Fitting a nanobody to a helical face of a DUF721 protein

How does a binder grip a surface where greasy and charged side chains lie close together? The target, a DUF721 domain-containing protein from the Bacteroidota/Chlorobiota group, presents helices that mix tryptophan and leucine with glutamate, lysine and arginine. A nanobody must cover nonpolar surface there while leaving polar groups with partners or access to water.

The target sequence is: MPADGPRPLGEVLKEVIDELGVQEEVDEARVVETWASLAGEKINSVTESAWMKGSTLYVKITSAAWRQELHMNRRKWRDRLNGALEAELVDEIVFR

The starting nanobody sequence is: EVQLVESGGGLVQAGGSLRLSCVASGITLDDNMMAWYRQPPGNERDWVATIGTSLIDYADSVKGRFTVSRDNAKNTLYLQMNSLEPEDTATYYCWDFDNDIWGQGTLVTVSS

Folding the sequences together gives this model.
Amino acid sequence: MPADGPRPLGEVLKEVIDELGVQEEVDEARVVETWASLAGEKINSVTESAWMKGSTLYVKITSAAWRQELHMNRRKWRDRLNGALEAELVDEIVFR
Amino acid sequence: EVQLVESGGGLVQAGGSLRLSCVASGITLDDNMMAWYRQPPGNERDWVATIGTSLIDYADSVKGRFTVSRDNAKNTLYLQMNSLEPEDTATYYCWDFDNDIWGQGTLVTVSS
């Protein structure tokens, strides 16, 4: 029977925090990849970058006309994105 | 059943015109973001035009020759194609981006 003896509380807490950090990074990657899949070829061709900050997805759009169109429909896009993720990971999408 | 059905394709001489229609059933188009794509024989689908709530945009190769429009009373998307060139030969598809639904396509052949 492996017996590791008592571990300091700080070491156990760090391991839990590290695991939570990895999960957040995995979730953020899933969001960005799912957005790219939903957006399709044309929108991706006018997208410079996309990233998460907190529960907000930021998408940098190189075309002002496309940015305005996407912004006007941002809640529809958010709901569709969360639907595809099968989780409420995104509270807002901001098109810059 | 939700469907998009394209029509209006056919054989036309270079320099001619065609109007394609895309009739939606089972949904209403409203101000949905809609697009036309085309697939030349043996090639991948290329974007042609998009019409949305505030956006109308065209591929450079068709700008000035093609006009996208819609008639919500008829639940129909149109593509008016003028000054057709043999390079416009393709199967044309409409796409409802909001609902992620494609039509089955209509063939346009432009002869020189």

Numbering runs sequentially along each chain and follows no antibody scheme. All structures and outcomes here come from computation, with no assay behind them. Each round is compared with the template, the best design so far.

At the start, the binder's CDR2 loop lies against the target's Trp66 and Glu69, and its CDR3 loop meets Lys76, Trp77 and Arg80. Binder Met33 in CDR1 rests on target Trp66 and Glu69, and framework Trp47 on target Lys42.

What does changing the binder's glycine 52 to asparagine, in CDR2, do to affinity? Predicted affinity falls sharply. Gly52 only grazes the target's Glu69, and the variant cannot be placed reliably on the target. Glycine may allow a close approach or a backbone shape that asparagine does not.

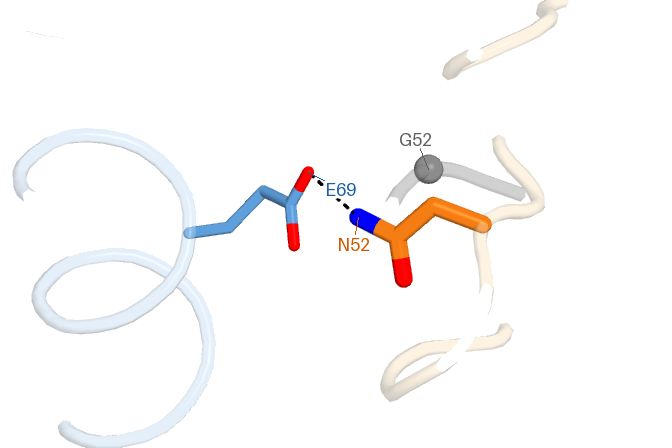
Glycine 52 to asparagine near target Glu69, with the old side chain gray, the new one orange and target residues blue. The close-ups each come from a single predicted structure, whose polar contacts are dashed; a bond that most other predictions lack is treated as absent in the text.

How does aspartate 57 to glutamate, also in CDR2, compare with the template? It falls short in predicted affinity. Binder Asp57 hydrogen bonds to the target's Trp66. Glutamate keeps the charge but adds a carbon, which may misplace the carboxylate, though the modelled complex is too uncertain to tell.

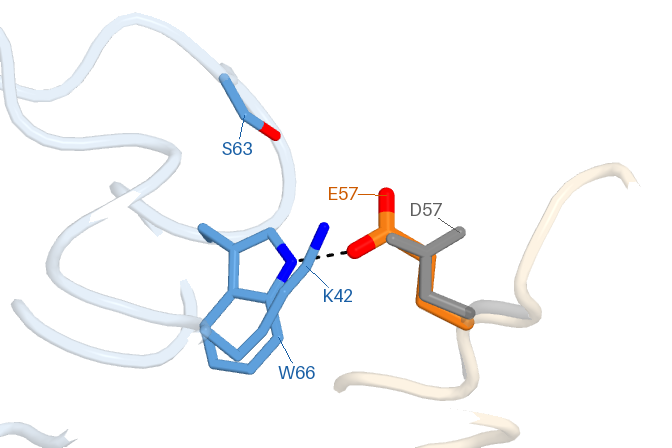
Aspartate 57 to glutamate, with target Lys42, Ser63 and Trp66.

Does leucine 55 to tryptophan, in the same loop, improve or worsen binding? It worsens predicted binding greatly. Binder Leu55 nestles against the target's Ala65, Trp66 and Glu69, with a backbone hydrogen bond to Glu69. No dependable arrangement emerges for tryptophan, whose rigid rings may be too large here.

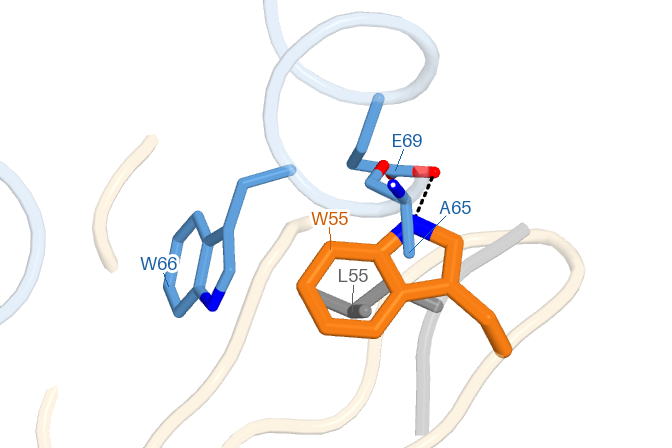
Leucine 55 to tryptophan, with target Ala65, Trp66 and Glu69.

What is the predicted effect of glycine 52 to tyrosine? Negative, and strongly so. A whole aromatic ring replaces a hydrogen beside the target's Glu69, and the binder again finds no convincing position. Crowding is a plausible cause.

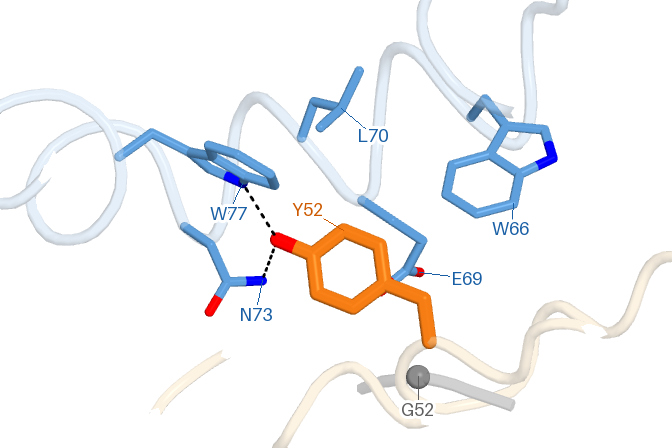
Glycine 52 to tyrosine, with target Trp66, Glu69, Leu70, Asn73 and Trp77.

True or false: glycine 52 to asparagine, together with phenylalanine 97 to histidine in CDR3, would favor binding? False; the pair is predicted to disfavor it heavily. Binder Phe97 lies against the target's Trp77, and its backbone hydrogen bonds to Arg80. The variant yields no trustworthy complex, but neither did Asn52 alone, so the more polar histidine cannot be judged separately.

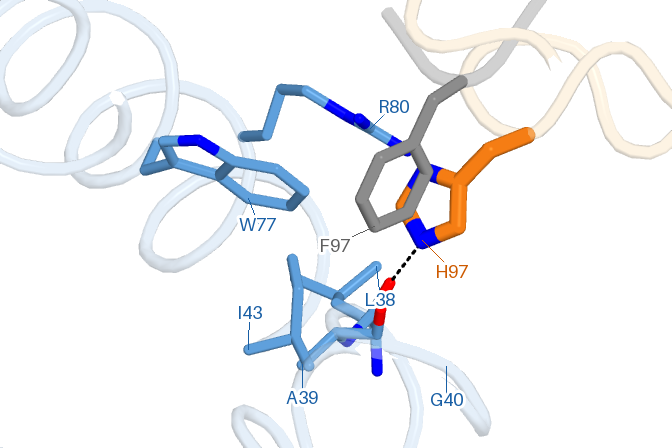
Phenylalanine 97 to histidine, with target Leu38, Ile43, Trp77 and Arg80.

True or false: aspartate 98 to leucine, in CDR3, would cost some binding? False; predicted binding rises greatly. Binder Asp98 forms a salt bridge with the target's Lys76. Leucine instead packs against Asn73, Lys76 and Trp77 and makes a backbone hydrogen bond to Arg80, while binder Phe97 gains contact with target Trp66. Covering tryptophan and the hydrocarbon stem of lysine seems worth more than pairing charges, which must compete with water. Leu98 enters the template.

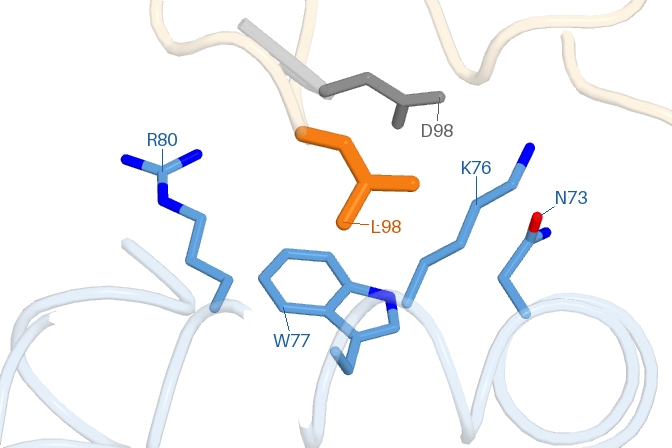
Aspartate 98 to leucine, with target Asn73, Lys76, Trp77 and Arg80.

What effect does serine 54 to leucine, in CDR2, have on affinity? The prediction shows no discernible difference. Binder Ser54 hydrogen bonds to the target's Glu69 through both backbone and hydroxyl. Leucine keeps the backbone bond and trades the other for packing on target Gln68 and Met72, apparently an even exchange. The template keeps serine.

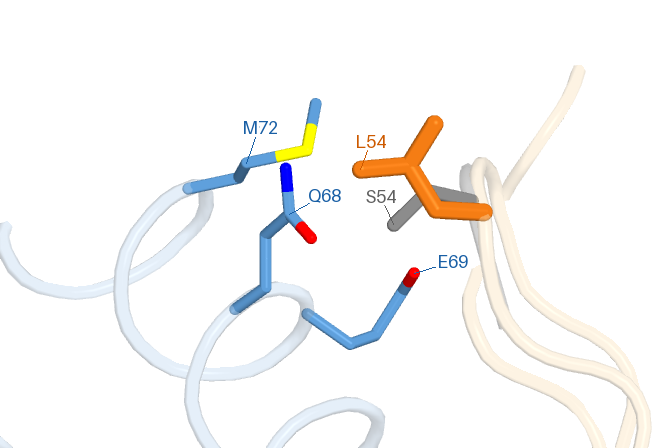
Serine 54 to leucine, with target Gln68, Glu69 and Met72.

How does leucine 98 to valine measure up to the template? Its predicted affinity is lower. The shorter side chain retains the target's Lys76 but loses Asn73, Trp77 and the backbone bond to Arg80. The binder also shifts: its Asp57 gains a salt bridge to target Lys42 and its Phe97 swaps target Ile43 for Asn73 and Lys76, while its Ser54 and Leu55 each lose a hydrogen bond to Glu69. Valine probably lacks the reach to hold CDR3 in place.

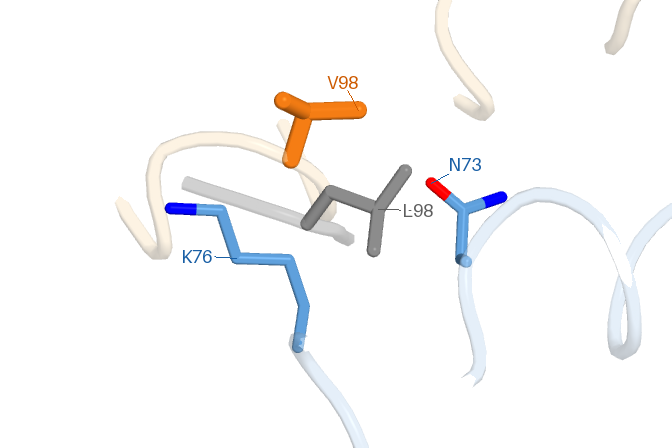
Leucine 98 to valine, with target Asn73 and Lys76 and the old binder laid onto the new pose.

Does leucine 55 to histidine help or hurt binding? It hurts badly in the prediction. A polar ring replaces the flexible hydrocarbon that fits against the target's Ala65, Trp66 and Glu69, and the binder's placement becomes uncertain. Since tryptophan also fared poorly, shape may matter as much as polarity.

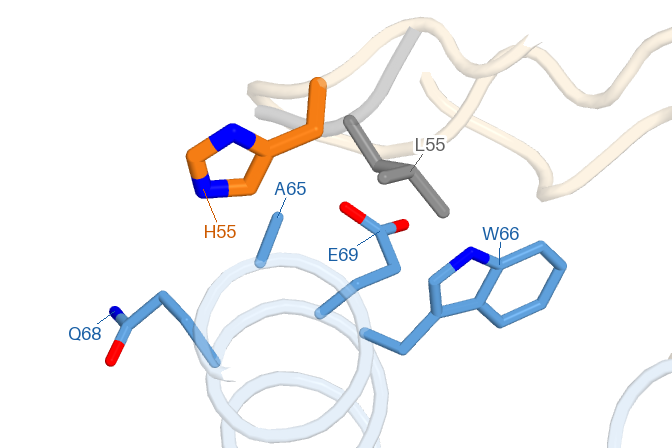
Leucine 55 to histidine, with target Ala65, Trp66, Gln68 and Glu69 and the variant laid onto the earlier design's pose.

What is the expected effect of aspartate 57 to glutamate combined with aspartate 100 to asparagine in CDR3? Negative. Binder Glu57 keeps the hydrogen bond and packing with the target's Trp66 and adds a salt bridge to Lys42. Binder Asn100, being neutral, gives up the salt bridge to target Arg80 and hardly reaches it. Either change could be responsible, although Glu57 alone also lowered the earlier template's predicted affinity.

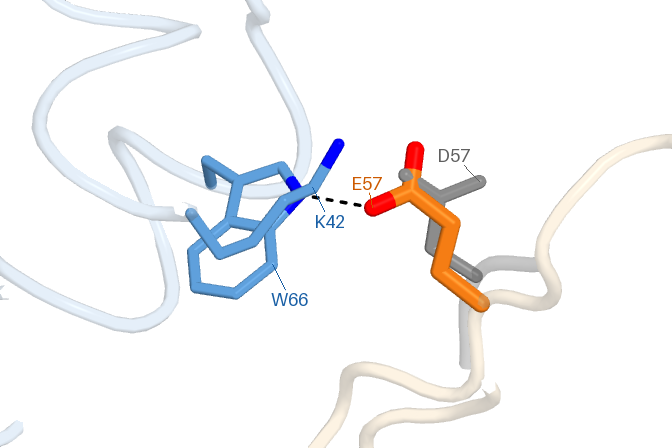
Aspartate 57 to glutamate, with target Lys42 and Trp66.

True or false: glycine 52 to serine would favor binding? False; predicted binding drops steeply. Serine gains packing and a hydrogen bond with the target's Glu69, but binder Thr53 and Ser54 lose their backbone bonds to that glutamate, and Thr53 leaves target Met72. Even a small side chain appears to disturb the loop, consistent with the results for asparagine and tyrosine.

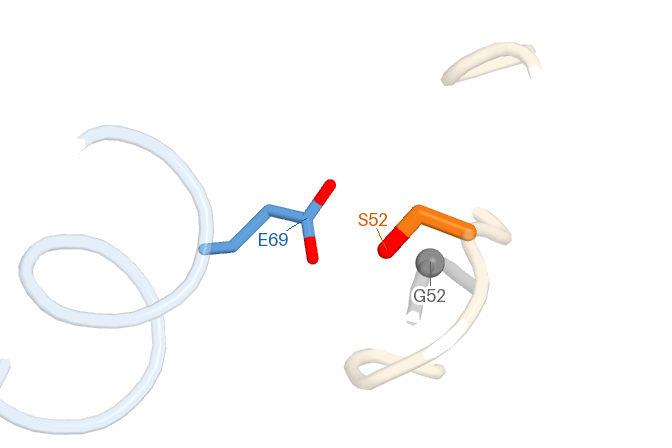
Glycine 52 to serine, with target Glu69.

True or false: aspartate 100 to methionine would sacrifice some binding? False; the binder is predicted to gain. Its Asp100 packs and pairs charges with the target's Arg80, whereas methionine lies against target Leu38. Binder Phe97 also loses its backbone bond to Arg80. The long, flexible side chain evidently finds enough nonpolar surface to repay both losses. Met100 joins the template.

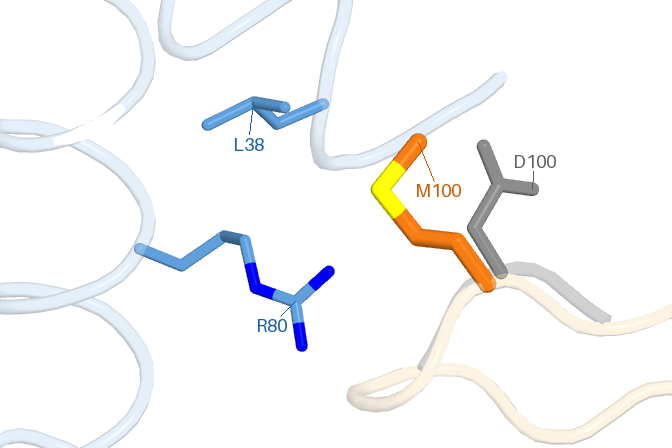
Aspartate 100 to methionine, with target Leu38 and Arg80.

What happens to affinity with serine 54 to threonine plus tryptophan 95 to tyrosine in CDR3? Predicted affinity increases. Binder Thr54 keeps both hydrogen bonds to the target's Glu69 and adds packing on Met72, as a hydroxyl with a neighboring methyl can. Binder position 95 makes no consistent target contact before or after, yet it could influence the loop's shape, so neither change can claim the gain alone. Both are carried forward.

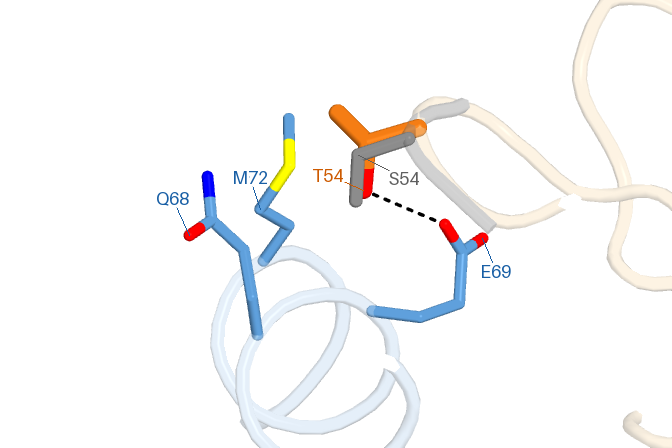
Serine 54 to threonine, with target Gln68, Glu69 and Met72.

How does phenylalanine 97 to arginine with leucine 98 to phenylalanine compare with the template? It falls far short in predicted affinity. Binder Phe97 by now touches the target's Lys42, Ile43, Trp66 and Trp77. Arginine keeps only Trp77 and hydrogen bonds to the backbone of target Leu38 and Ala39. Binder Phe98 preserves leucine's contacts and adds target Asn73. Elsewhere, binder Asp57 gains packing on target Trp66, but Met33 loses target Ile43 and Leu70, and Trp47 loses Trp66. A charge in this greasy cluster is a likely problem, though the changes are not tested apart.

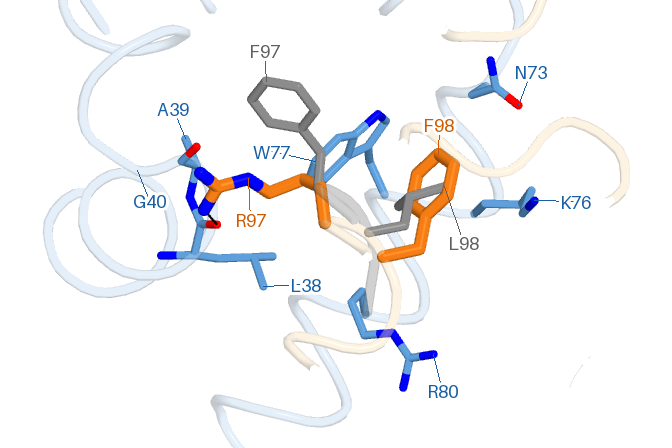
Phenylalanine 97 to arginine and leucine 98 to phenylalanine, with target Leu38, Ala39, Asn73, Lys76, Trp77 and Arg80.

On the present template, does leucine 55 to tryptophan improve or worsen binding? It is predicted to worsen it severely. Tryptophan touches the same target residues, Ala65, Trp66 and Glu69, but a side-chain hydrogen bond to Glu69 replaces the backbone one. Binder Met33 loses target Ile43 and Leu70, and binder Trp47 loses Trp66, suggesting that the bulky rings prop the interface open.

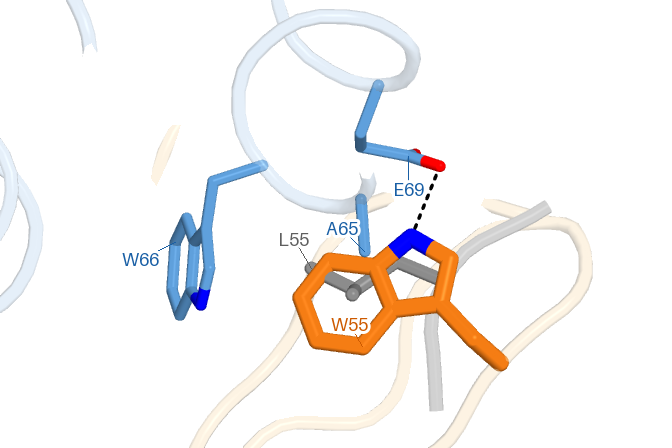
Leucine 55 to tryptophan, with target Ala65, Trp66 and Glu69.

What is the computed effect of leucine 98 to isoleucine? Negative. Isoleucine keeps the target's Lys76 and picks up Asn73, but loses Trp77 and the backbone bond to Arg80. It matches leucine in size yet, like valine, branches next to the backbone, which may keep it from reaching the tryptophan.

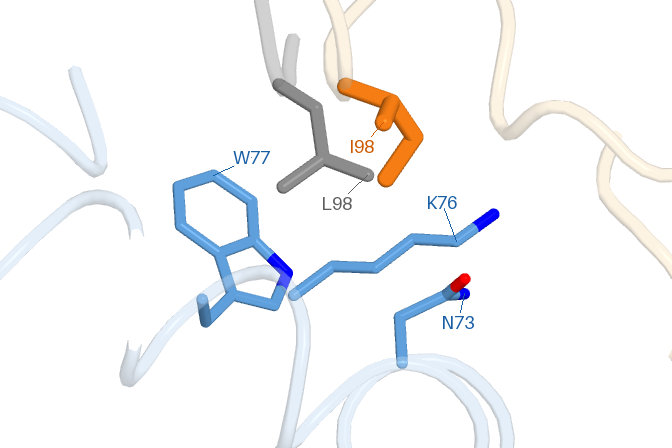
Leucine 98 to isoleucine, with target Asn73, Lys76 and Trp77.

True or false: phenylalanine 97 to tyrosine with leucine 98 to alanine would favor binding? False; predicted binding is much weaker. Binder Tyr97 holds the target's Ile43 and Trp77 but loses Lys42 and Trp66, while binder Ala98 merely brushes target Arg80. Binder Met33 and Trp47 lose target Leu70 and Trp66, respectively. Both the added hydroxyl and the missing leucine could contribute.

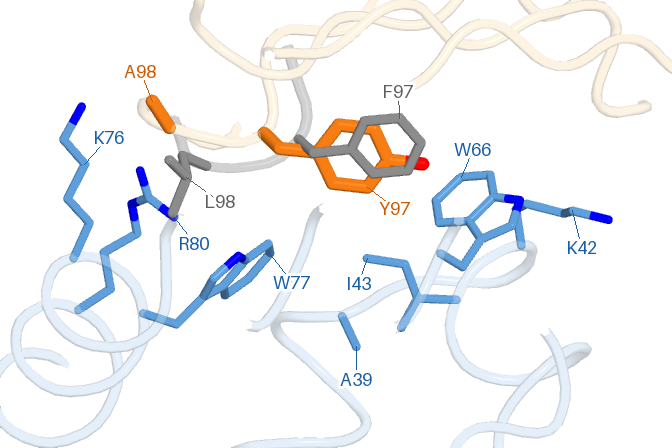
Phenylalanine 97 to tyrosine and leucine 98 to alanine, with target Lys42, Ile43, Trp66, Lys76, Trp77 and Arg80.

The best design overall carries serine 54 to threonine, tryptophan 95 to tyrosine, aspartate 98 to leucine and aspartate 100 to methionine. Its predicted binding is far better than the start's, and its interface is modelled with confidence.

Its sequence is: EVQLVESGGGLVQAGGSLRLSCVASGITLDDNMMAWYRQPPGNERDWVATIGTTLIDYADSVKGRFTVSRDNAKNTLYLQMNSLEPEDTATYYCYDFLNMIWGQGTLVTVSS

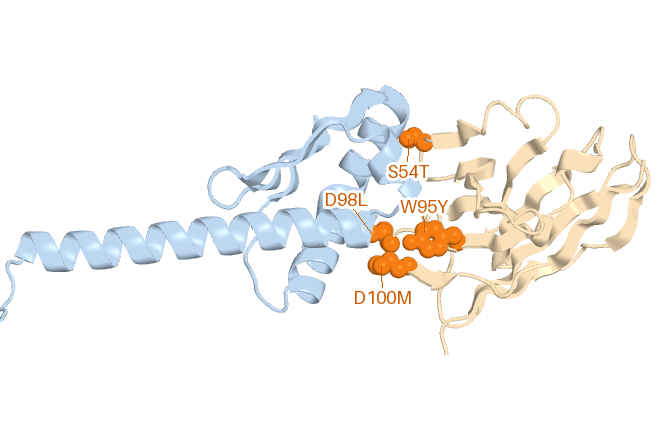
The final complex, with the target pale blue, the binder pale orange and side chains that differ from the start as orange spheres.

What, then, does this target want? The predictions favor nonpolar cover over the target's Ile43, Trp66, Leu70 and Trp77, supplied by binder Met33, Trp47, Thr50, Phe97 and Leu98. In CDR3 they prefer leucine at 98 against target Lys76 and Trp77, and methionine at 100 against Leu38, over aspartates that form salt bridges. Phenylalanine remains the choice at 97, though its replacements are only seen alongside other changes.

In CDR2, the predictions favor backbone hydrogen bonds from binder positions 53 to 55 to the target's Glu69, with glycine at 52 and leucine at 55. Position 54 is more tolerant, with threonine offering both a hydroxyl and packing, while 57 suits a short aspartate directed at target Trp66. They disfavor side chains at 52, rings at 55, glutamate at 57, and residues at 98 that are short or branch next to the backbone.